# Minibinder variants against the Gp6-like head-tail connector protein

The target is the Gp6-like head-tail connector protein from Eubacteriales.

Target sequence: MELKELKSRVRVKADTADEEIKGLVAACESDMRMRGIYGTEADPLYAQAIVLYCKANYGYDDNTERFREAYESLRDSMALSGDYSLGVMGYGG

Starting binder sequence: SVSRLMSLAFAAQARAENEIHKNRDAQIQLNNLFAALLRDKEKVEEYLKSNDEERKKITKDILRSLGYTELVDEVADIALEILQIAIDELNS

Predicted starting complex, target first:
Amino acid sequence: MELKELKSRVRVKADTADEEIKGLVAACESDMRMRGIYGTEADPLYAQAIVLYCKANYGYDDNTERFREAYESLRDSMALSGDYSLGVMGYGG
Amino acid sequence: SVSRLMSLAFAAQARAENEIHKNRDAQIQLNNLFAALLRDKEKVEEYLKSNDEERKKITKDILRSLGYTELVDEVADIALEILQIAIDELNS
């Protein structure tokens, strides 16, 4: 998923936000790996988790808490599915 | 598999994002419904075996169990459309 596409899905237009958004993506991936989730943004489900995380952490509106809960729900479901583990994603070795 | 079906559903949702994005409550409800299905293989299997009326009931029951009351009927209709696109793609 390209940065421009991510920004569009998060509804962020400013170029000055790019480094903050990249930092949020890195934080999201770290959080997912802490739960044993490995994947790439080529997978729409994985990409959706990143979008939700960014919405939850970029800005301070009434919906940030609801997006955080949505992210955590999706993240936990991904972990329970077993389809994103290190062995399944080919990171074994 | 449930993860493949739900990945296809999220891809279909992303393509329809302009309409769903107009209403953040609907977007959040739809996401949380799909996340619930992702973690409940038995419910997905029940859904796949069900007719349209039963599928809508399953969907609305899940949304209500998540605490939603408003827009539940509308979100269920959207979800059935998106899930059908995903089912068709999975079977193609």

All structures here are computed, so every effect on binding is a prediction and not a measurement.

## Round 1: F10E

With F10E, in binder helix 1, predicted binding trails that of the parent sequence, here the starting design. An aromatic ring gives way to a carboxylate, but neither binder docks reliably, so contacts cannot explain the loss.

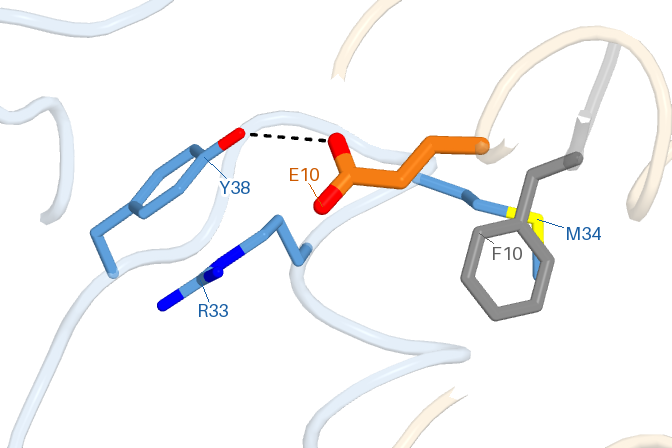
F10E near target R33, M34 and Y38, with the old binder overlaid on the new pose, the old side chain gray, the new one orange and target residues blue. Dashes in these pictures mark polar contacts in a single prediction; the text goes by what most predictions agree on, which may be fewer bonds.

## Round 2: F10G

The model suggests that F10G loosens binding relative to the parent sequence. Glycine removes the side chain and may destabilize helix 1, though the placement on the target remains uncertain.

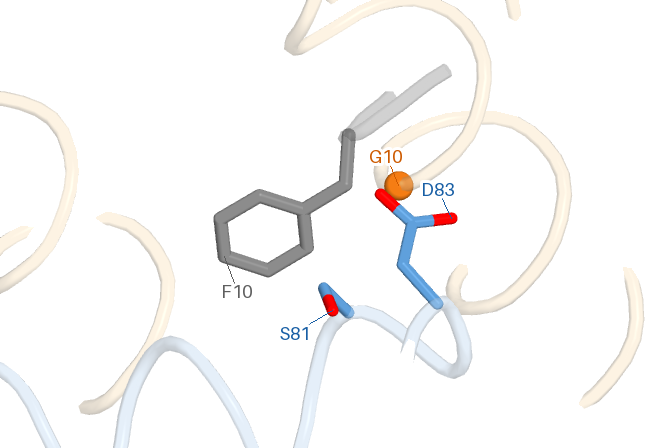
F10G near target S81 and D83, with the old binder overlaid on the new pose.

## Round 3: D25Q

With D25Q, in binder helix 2, binding is expected to decrease. The substitution removes a negative charge, but there is no dependable pose in which to look for its partner.

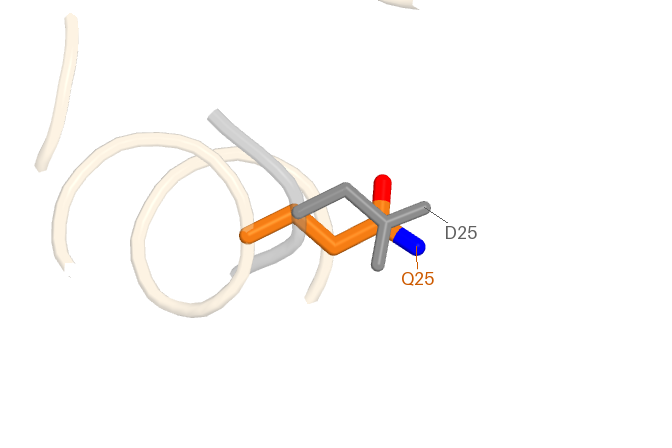
D25Q, with the old binder overlaid on the new pose and no target residue near enough to draw.

## Round 4: R39H

Predicted binding by the R39H variant falls behind that of the parent sequence. Helix 2 trades a long cation for a shorter, mostly neutral ring, and the docking stays unresolved.

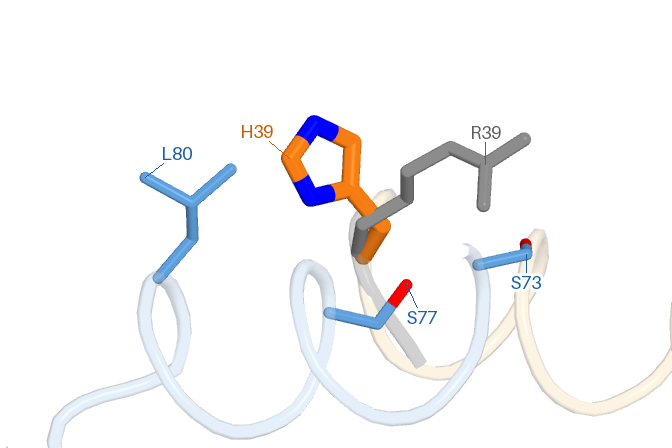
R39H with target S73, S77 and L80.

## Round 5: F10P

Modeling suggests that F10P weakens binding. Proline lacks a backbone amide hydrogen and could distort helix 1, an inference from chemistry alone.

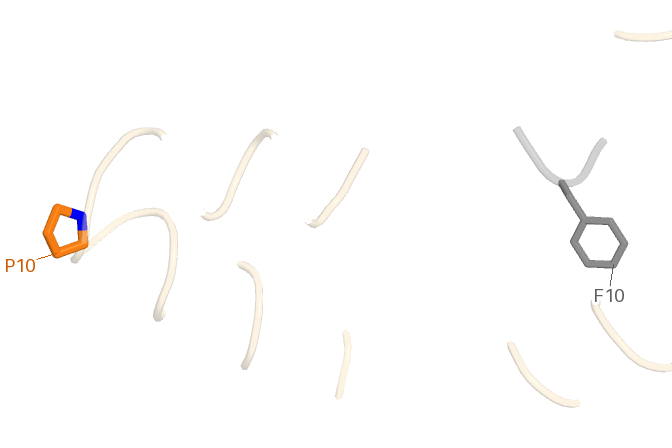
F10P, with the old binder overlaid on the new pose and no target residue near enough to draw.

## Round 6: S7L, E17Y and R39Q

With S7L and E17Y in helix 1 and R39Q in helix 2, binding is expected to drop. Two charges and a small hydroxyl side chain go at once, and without a trustworthy complex the loss cannot be assigned.

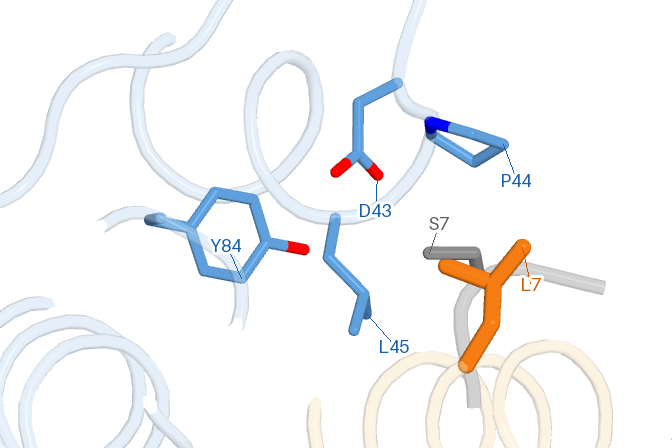
S7L with target D43, P44, L45 and Y84.

## Round 7: F10Y, A14G and E17R

The variant carrying F10Y, A14G and E17R trails the parent sequence in predicted binding. Helix 1 takes on a hydroxyl, a flexible glycine and a charge reversal, again without a settled pose. The starting design remains the parent.

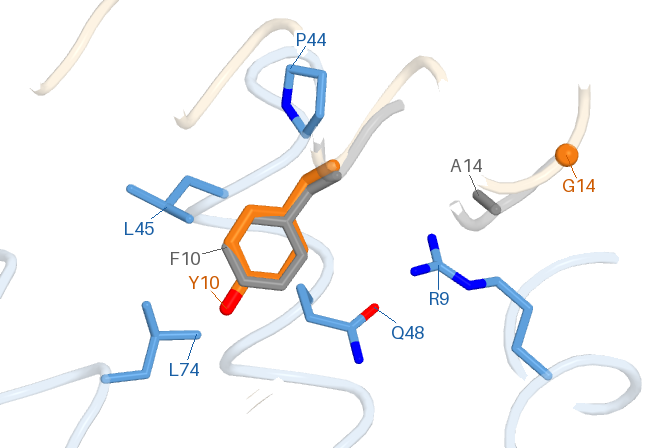
F10Y and A14G with target R9, P44, L45, Q48 and L74.

## Round 8: N31V

The modeled complex suggests that N31V, in helix 2, tightens binding. The binder now adopts a credible pose, with its V31 against target L52. A small hydrophobe plausibly suits that leucine better than an amide does in this background, although there are no reliable earlier contacts to compare. N31V is carried forward.

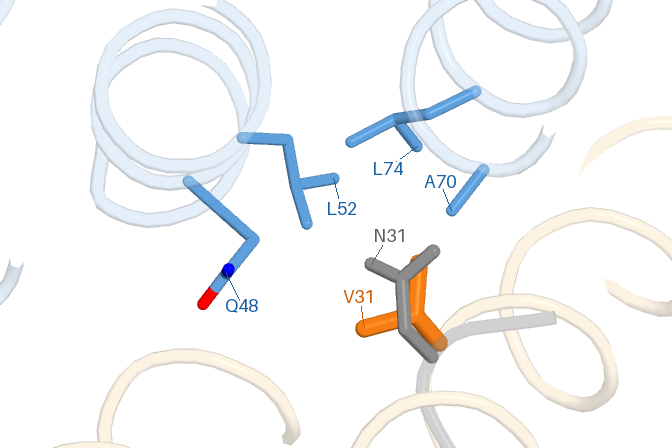
N31V with target Q48, L52, A70 and L74.

## Round 9: F10Y and L38E

With F10Y and L38E, binding is expected to fall sharply. In the parent sequence, binder F10 lies against target P44, L45, Q48 and L74, while binder L38, on helix 2, meets target L45, S77, M78 and S81. The variant no longer docks convincingly. Burying a carboxylate beside leucine and methionine is probably costly, but the tyrosine hydroxyl may also contribute.

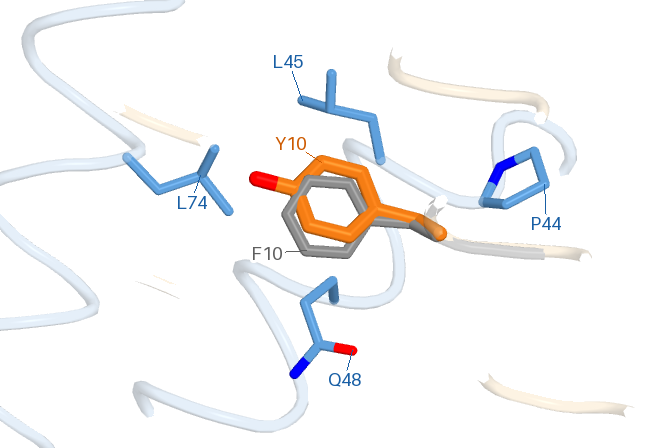
F10Y with target P44, L45, Q48 and L74, the variant overlaid on the earlier design's pose.

## Round 10: S7T

Predicted binding by the S7T variant falls short of the parent's. Binder S7, in helix 1, hydrogen-bonds to target D43, whereas threonine rests against target P44 instead. The extra methyl may turn the hydroxyl away from the carboxylate, trading a useful bond for less valuable packing.

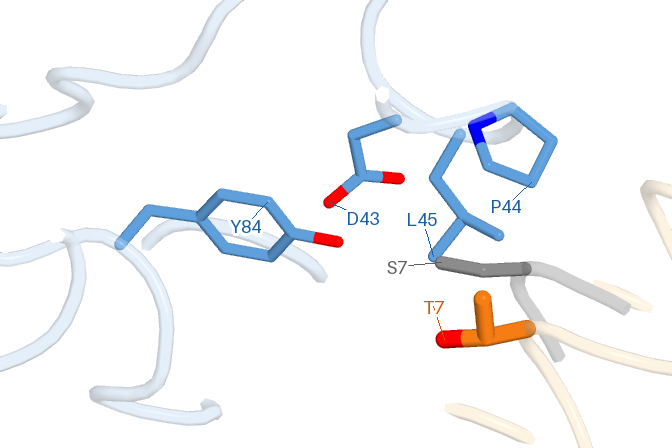
S7T with target D43, P44, L45 and Y84.

## Round 11: R24I

The modeled complex suggests that R24I, in helix 2, tightens binding substantially. Binder R24 forms a salt bridge with target D61 and leans on target N63 and F67. Isoleucine gives up the bridge but keeps the packing, so a compact hydrophobe seems more useful here than a flexible ion pair.

Elsewhere, binder N32 gains a hydrogen bond to target S73 and binder R39 reaches target L80, while binder I28 loses contact with target R66. R24I joins the parent sequence.

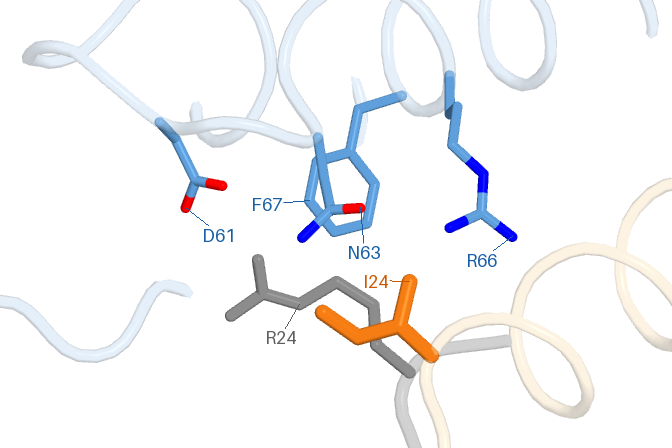
R24I with target D61, N63, R66 and F67.

## Round 12: Q27Y and I28V

With Q27Y and I28V, neighbors in helix 2, binding is expected to increase greatly. Binder Q27 hydrogen-bonds to target K55; the tyrosine instead bonds to target Q48 and lies against target K55 and F67. Its ring and hydroxyl appear well matched to this mixed polar and nonpolar surface. Binder V28 keeps the isoleucine's contact with target F67 and adds target R66.

Binder Q13 also gains a hydrogen bond to target Q48, and binder N32 exchanges its bond to target S73 for packing against target A70. Both substitutions are kept, though this round cannot separate their effects.

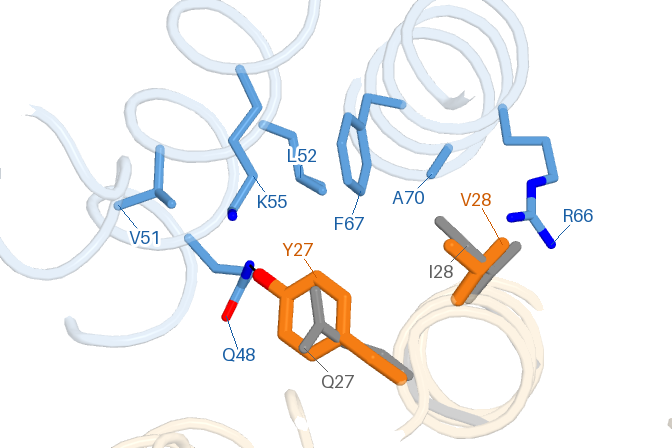
Q27Y and I28V with target Q48, V51, L52, K55, R66, F67 and A70.

## Round 13: V28I

Predicted binding by the V28I variant resembles that of the parent sequence. Either side chain covers target R66 and F67. Binder V31 picks up packing against target L52, while binder Q13 loses its bond to target Q48. Since restoring isoleucine makes little difference, Q27Y probably accounts for the previous gain. The parent keeps V28.

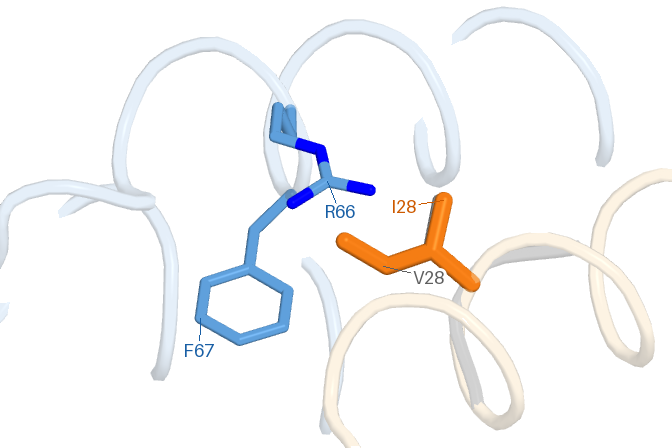
V28I with target R66 and F67.

## Round 14: H21E, V28I and V31N

The modeled complex suggests that H21E, V28I and V31N together tighten binding. Binder H21, in helix 1, touches target R11 and hydrogen-bonds to target K55; glutamate forms salt bridges with both. Binder I28 retains target R66 and F67. Binder V31 only grazes target Q48, L52 and A70 in this parent, whereas asparagine bonds to Q48 and packs against L52.

Binder A35 gains contact with target S73. Against that, binder Q13 loses its bond to target Q48, and binder I24 and Y27 lose their packing against target F67 and K55, respectively.

Charge pairing is an attractive explanation, but H21E is not tested alone. The return of asparagine, disfavored in round 8, may mean that the preference at binder position 31 depends on its neighbors, or that other gains cover its cost. All three substitutions are carried forward.

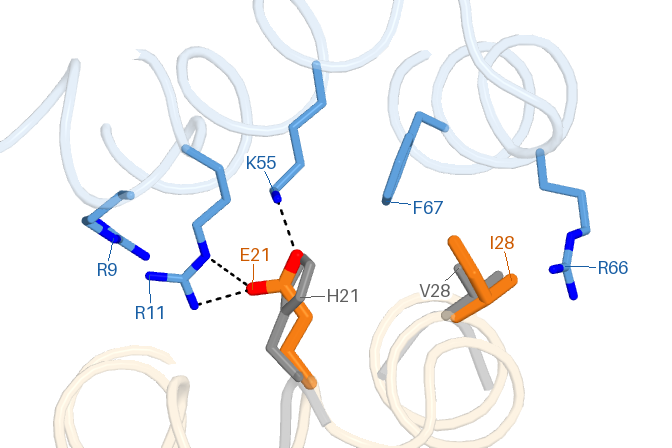
H21E and V28I with target R9, R11, K55, R66 and F67.

## Round 15: Y27G

With Y27G, binding is expected to decrease relative to the parent sequence. Binder Y27 bonds to target Q48 and packs against target F67, while glycine makes no lasting contact and may loosen helix 2.

Binder N18 also loses its bond to target R11, and binder N31 and N32 lose their packing against target L52 and A70, respectively. Binder I24 regains target F67 and binder N31 bonds to the backbone of target A70, but this apparently does not compensate.

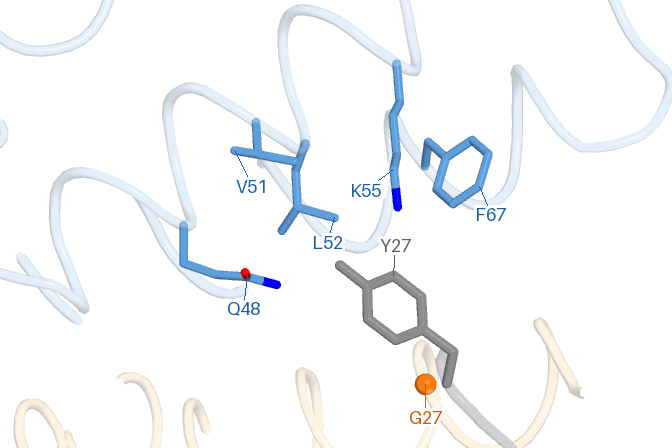
Y27G with target Q48, V51, L52, K55 and F67.

## Round 16: N18Q

The N18Q variant is about level with the parent sequence in predicted binding. Binder N18, in helix 1, hydrogen-bonds to target R11, which the longer glutamine only brushes. That bond seems dispensable, perhaps because binder E21 already engages the same arginine. The parent keeps N18.

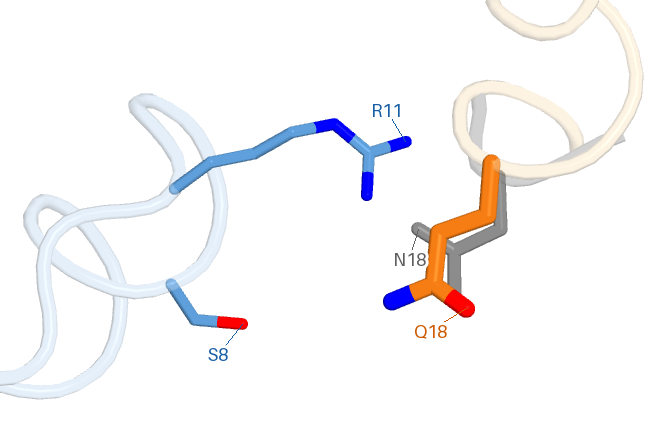
N18Q with target S8 and R11.

## Round 17: Q13D and A14M

The modeled complex suggests that Q13D and A14M, both in helix 1, loosen binding severely. Binder Q13 has only a glancing contact with target Q48, and aspartate holds none consistently. Binder A14 scarcely reaches target R9, whereas methionine packs against it. Binder I24 gains target F67, and binder N32 loses target A70.

These modest shifts do not explain so large a loss. Aspartate's poor helix propensity and crowding by methionine are both possible causes.

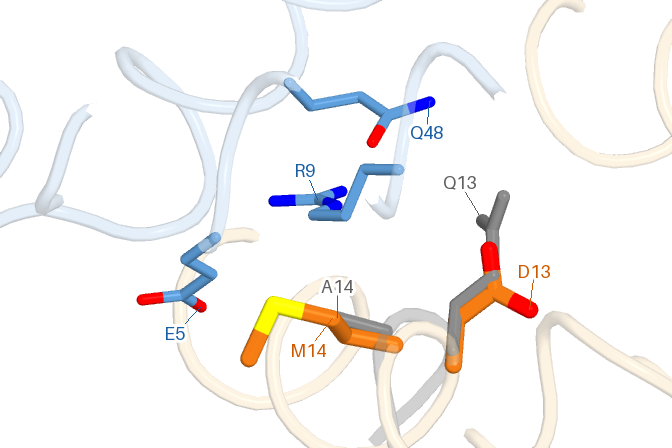
A14M and Q13D with target E5, R9 and Q48.

## Round 18: I28L, N31D and K41D

With I28L, N31D and K41D, binding is expected to decrease steeply. In the parent sequence, binder I28 covers target R66 and F67, binder N31 engages target Q48 and L52, and binder K41, in helix 3, just skims target S81. The variant has no reliable placement. A charge beside target L52 is a reasonable suspect, but none of the substitutions is tested alone.

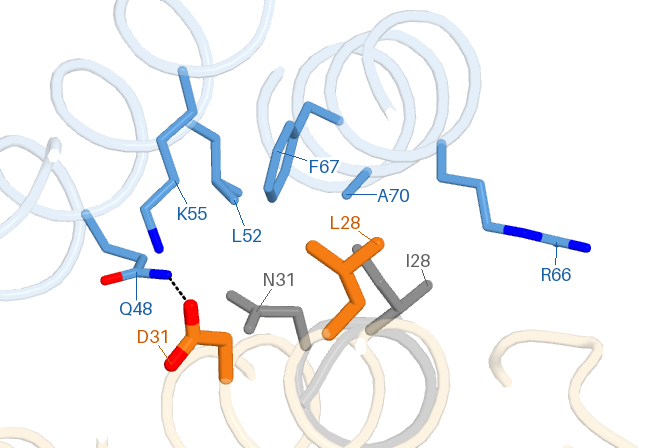
I28L and N31D with target Q48, L52, K55, R66, F67 and A70.

## The best design and what the target favors

The best design is the round 14 variant, predicted to bind far better than the start and modeled with a confident interface. Its net substitutions are H21E, R24I and Q27Y, since binder positions 28 and 31 return to their starting residues.

Final binder sequence: SVSRLMSLAFAAQARAENEIEKNIDAYIQLNNLFAALLRDKEKVEEYLKSNDEERKKITKDILRSLGYTELVDEVADIALEILQIAIDELNS

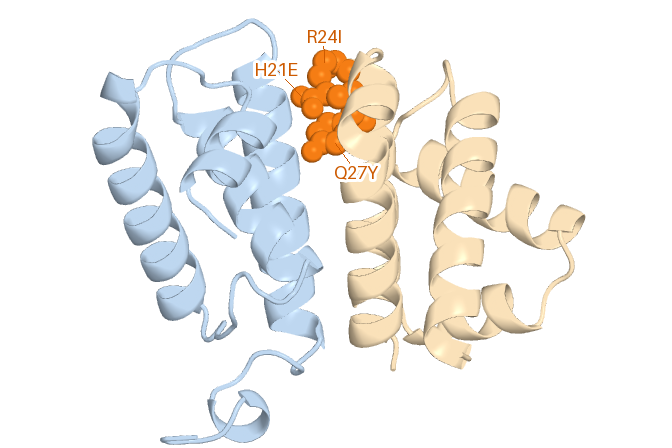
The whole final complex, with the target pale blue, the binder pale orange and side chains that differ from the start as orange spheres.

The predictions favor two patches of hydrophobic packing. Binder F10 and L38 cover the surface around target P44, L45, L74 and M78. Around target N63 and F67, the best-supported choices are isoleucine at binder position 24 and tyrosine at 27, which also bonds to target Q48. Either isoleucine or valine serves at binder position 28, and position 31 accepts neutral valine or asparagine, depending on the background.

Polar contacts flank this packing. Binder E21 pairs with target R11 and K55, binder E17 with target R9, and binder D25 with target R66. The small hydroxyl of binder S7 bonds to target D43, and the long side chain of binder R39 reaches target S73 and S77.

The predictions argue against replacing binder F10, stripping the ring from position 27, enlarging S7, or removing the charges of D25 and R39. They also caution against acids at binder positions 13, 31 and 38, although that evidence comes only from combined substitutions. Negative charge looks best placed where a target arginine or lysine can meet it.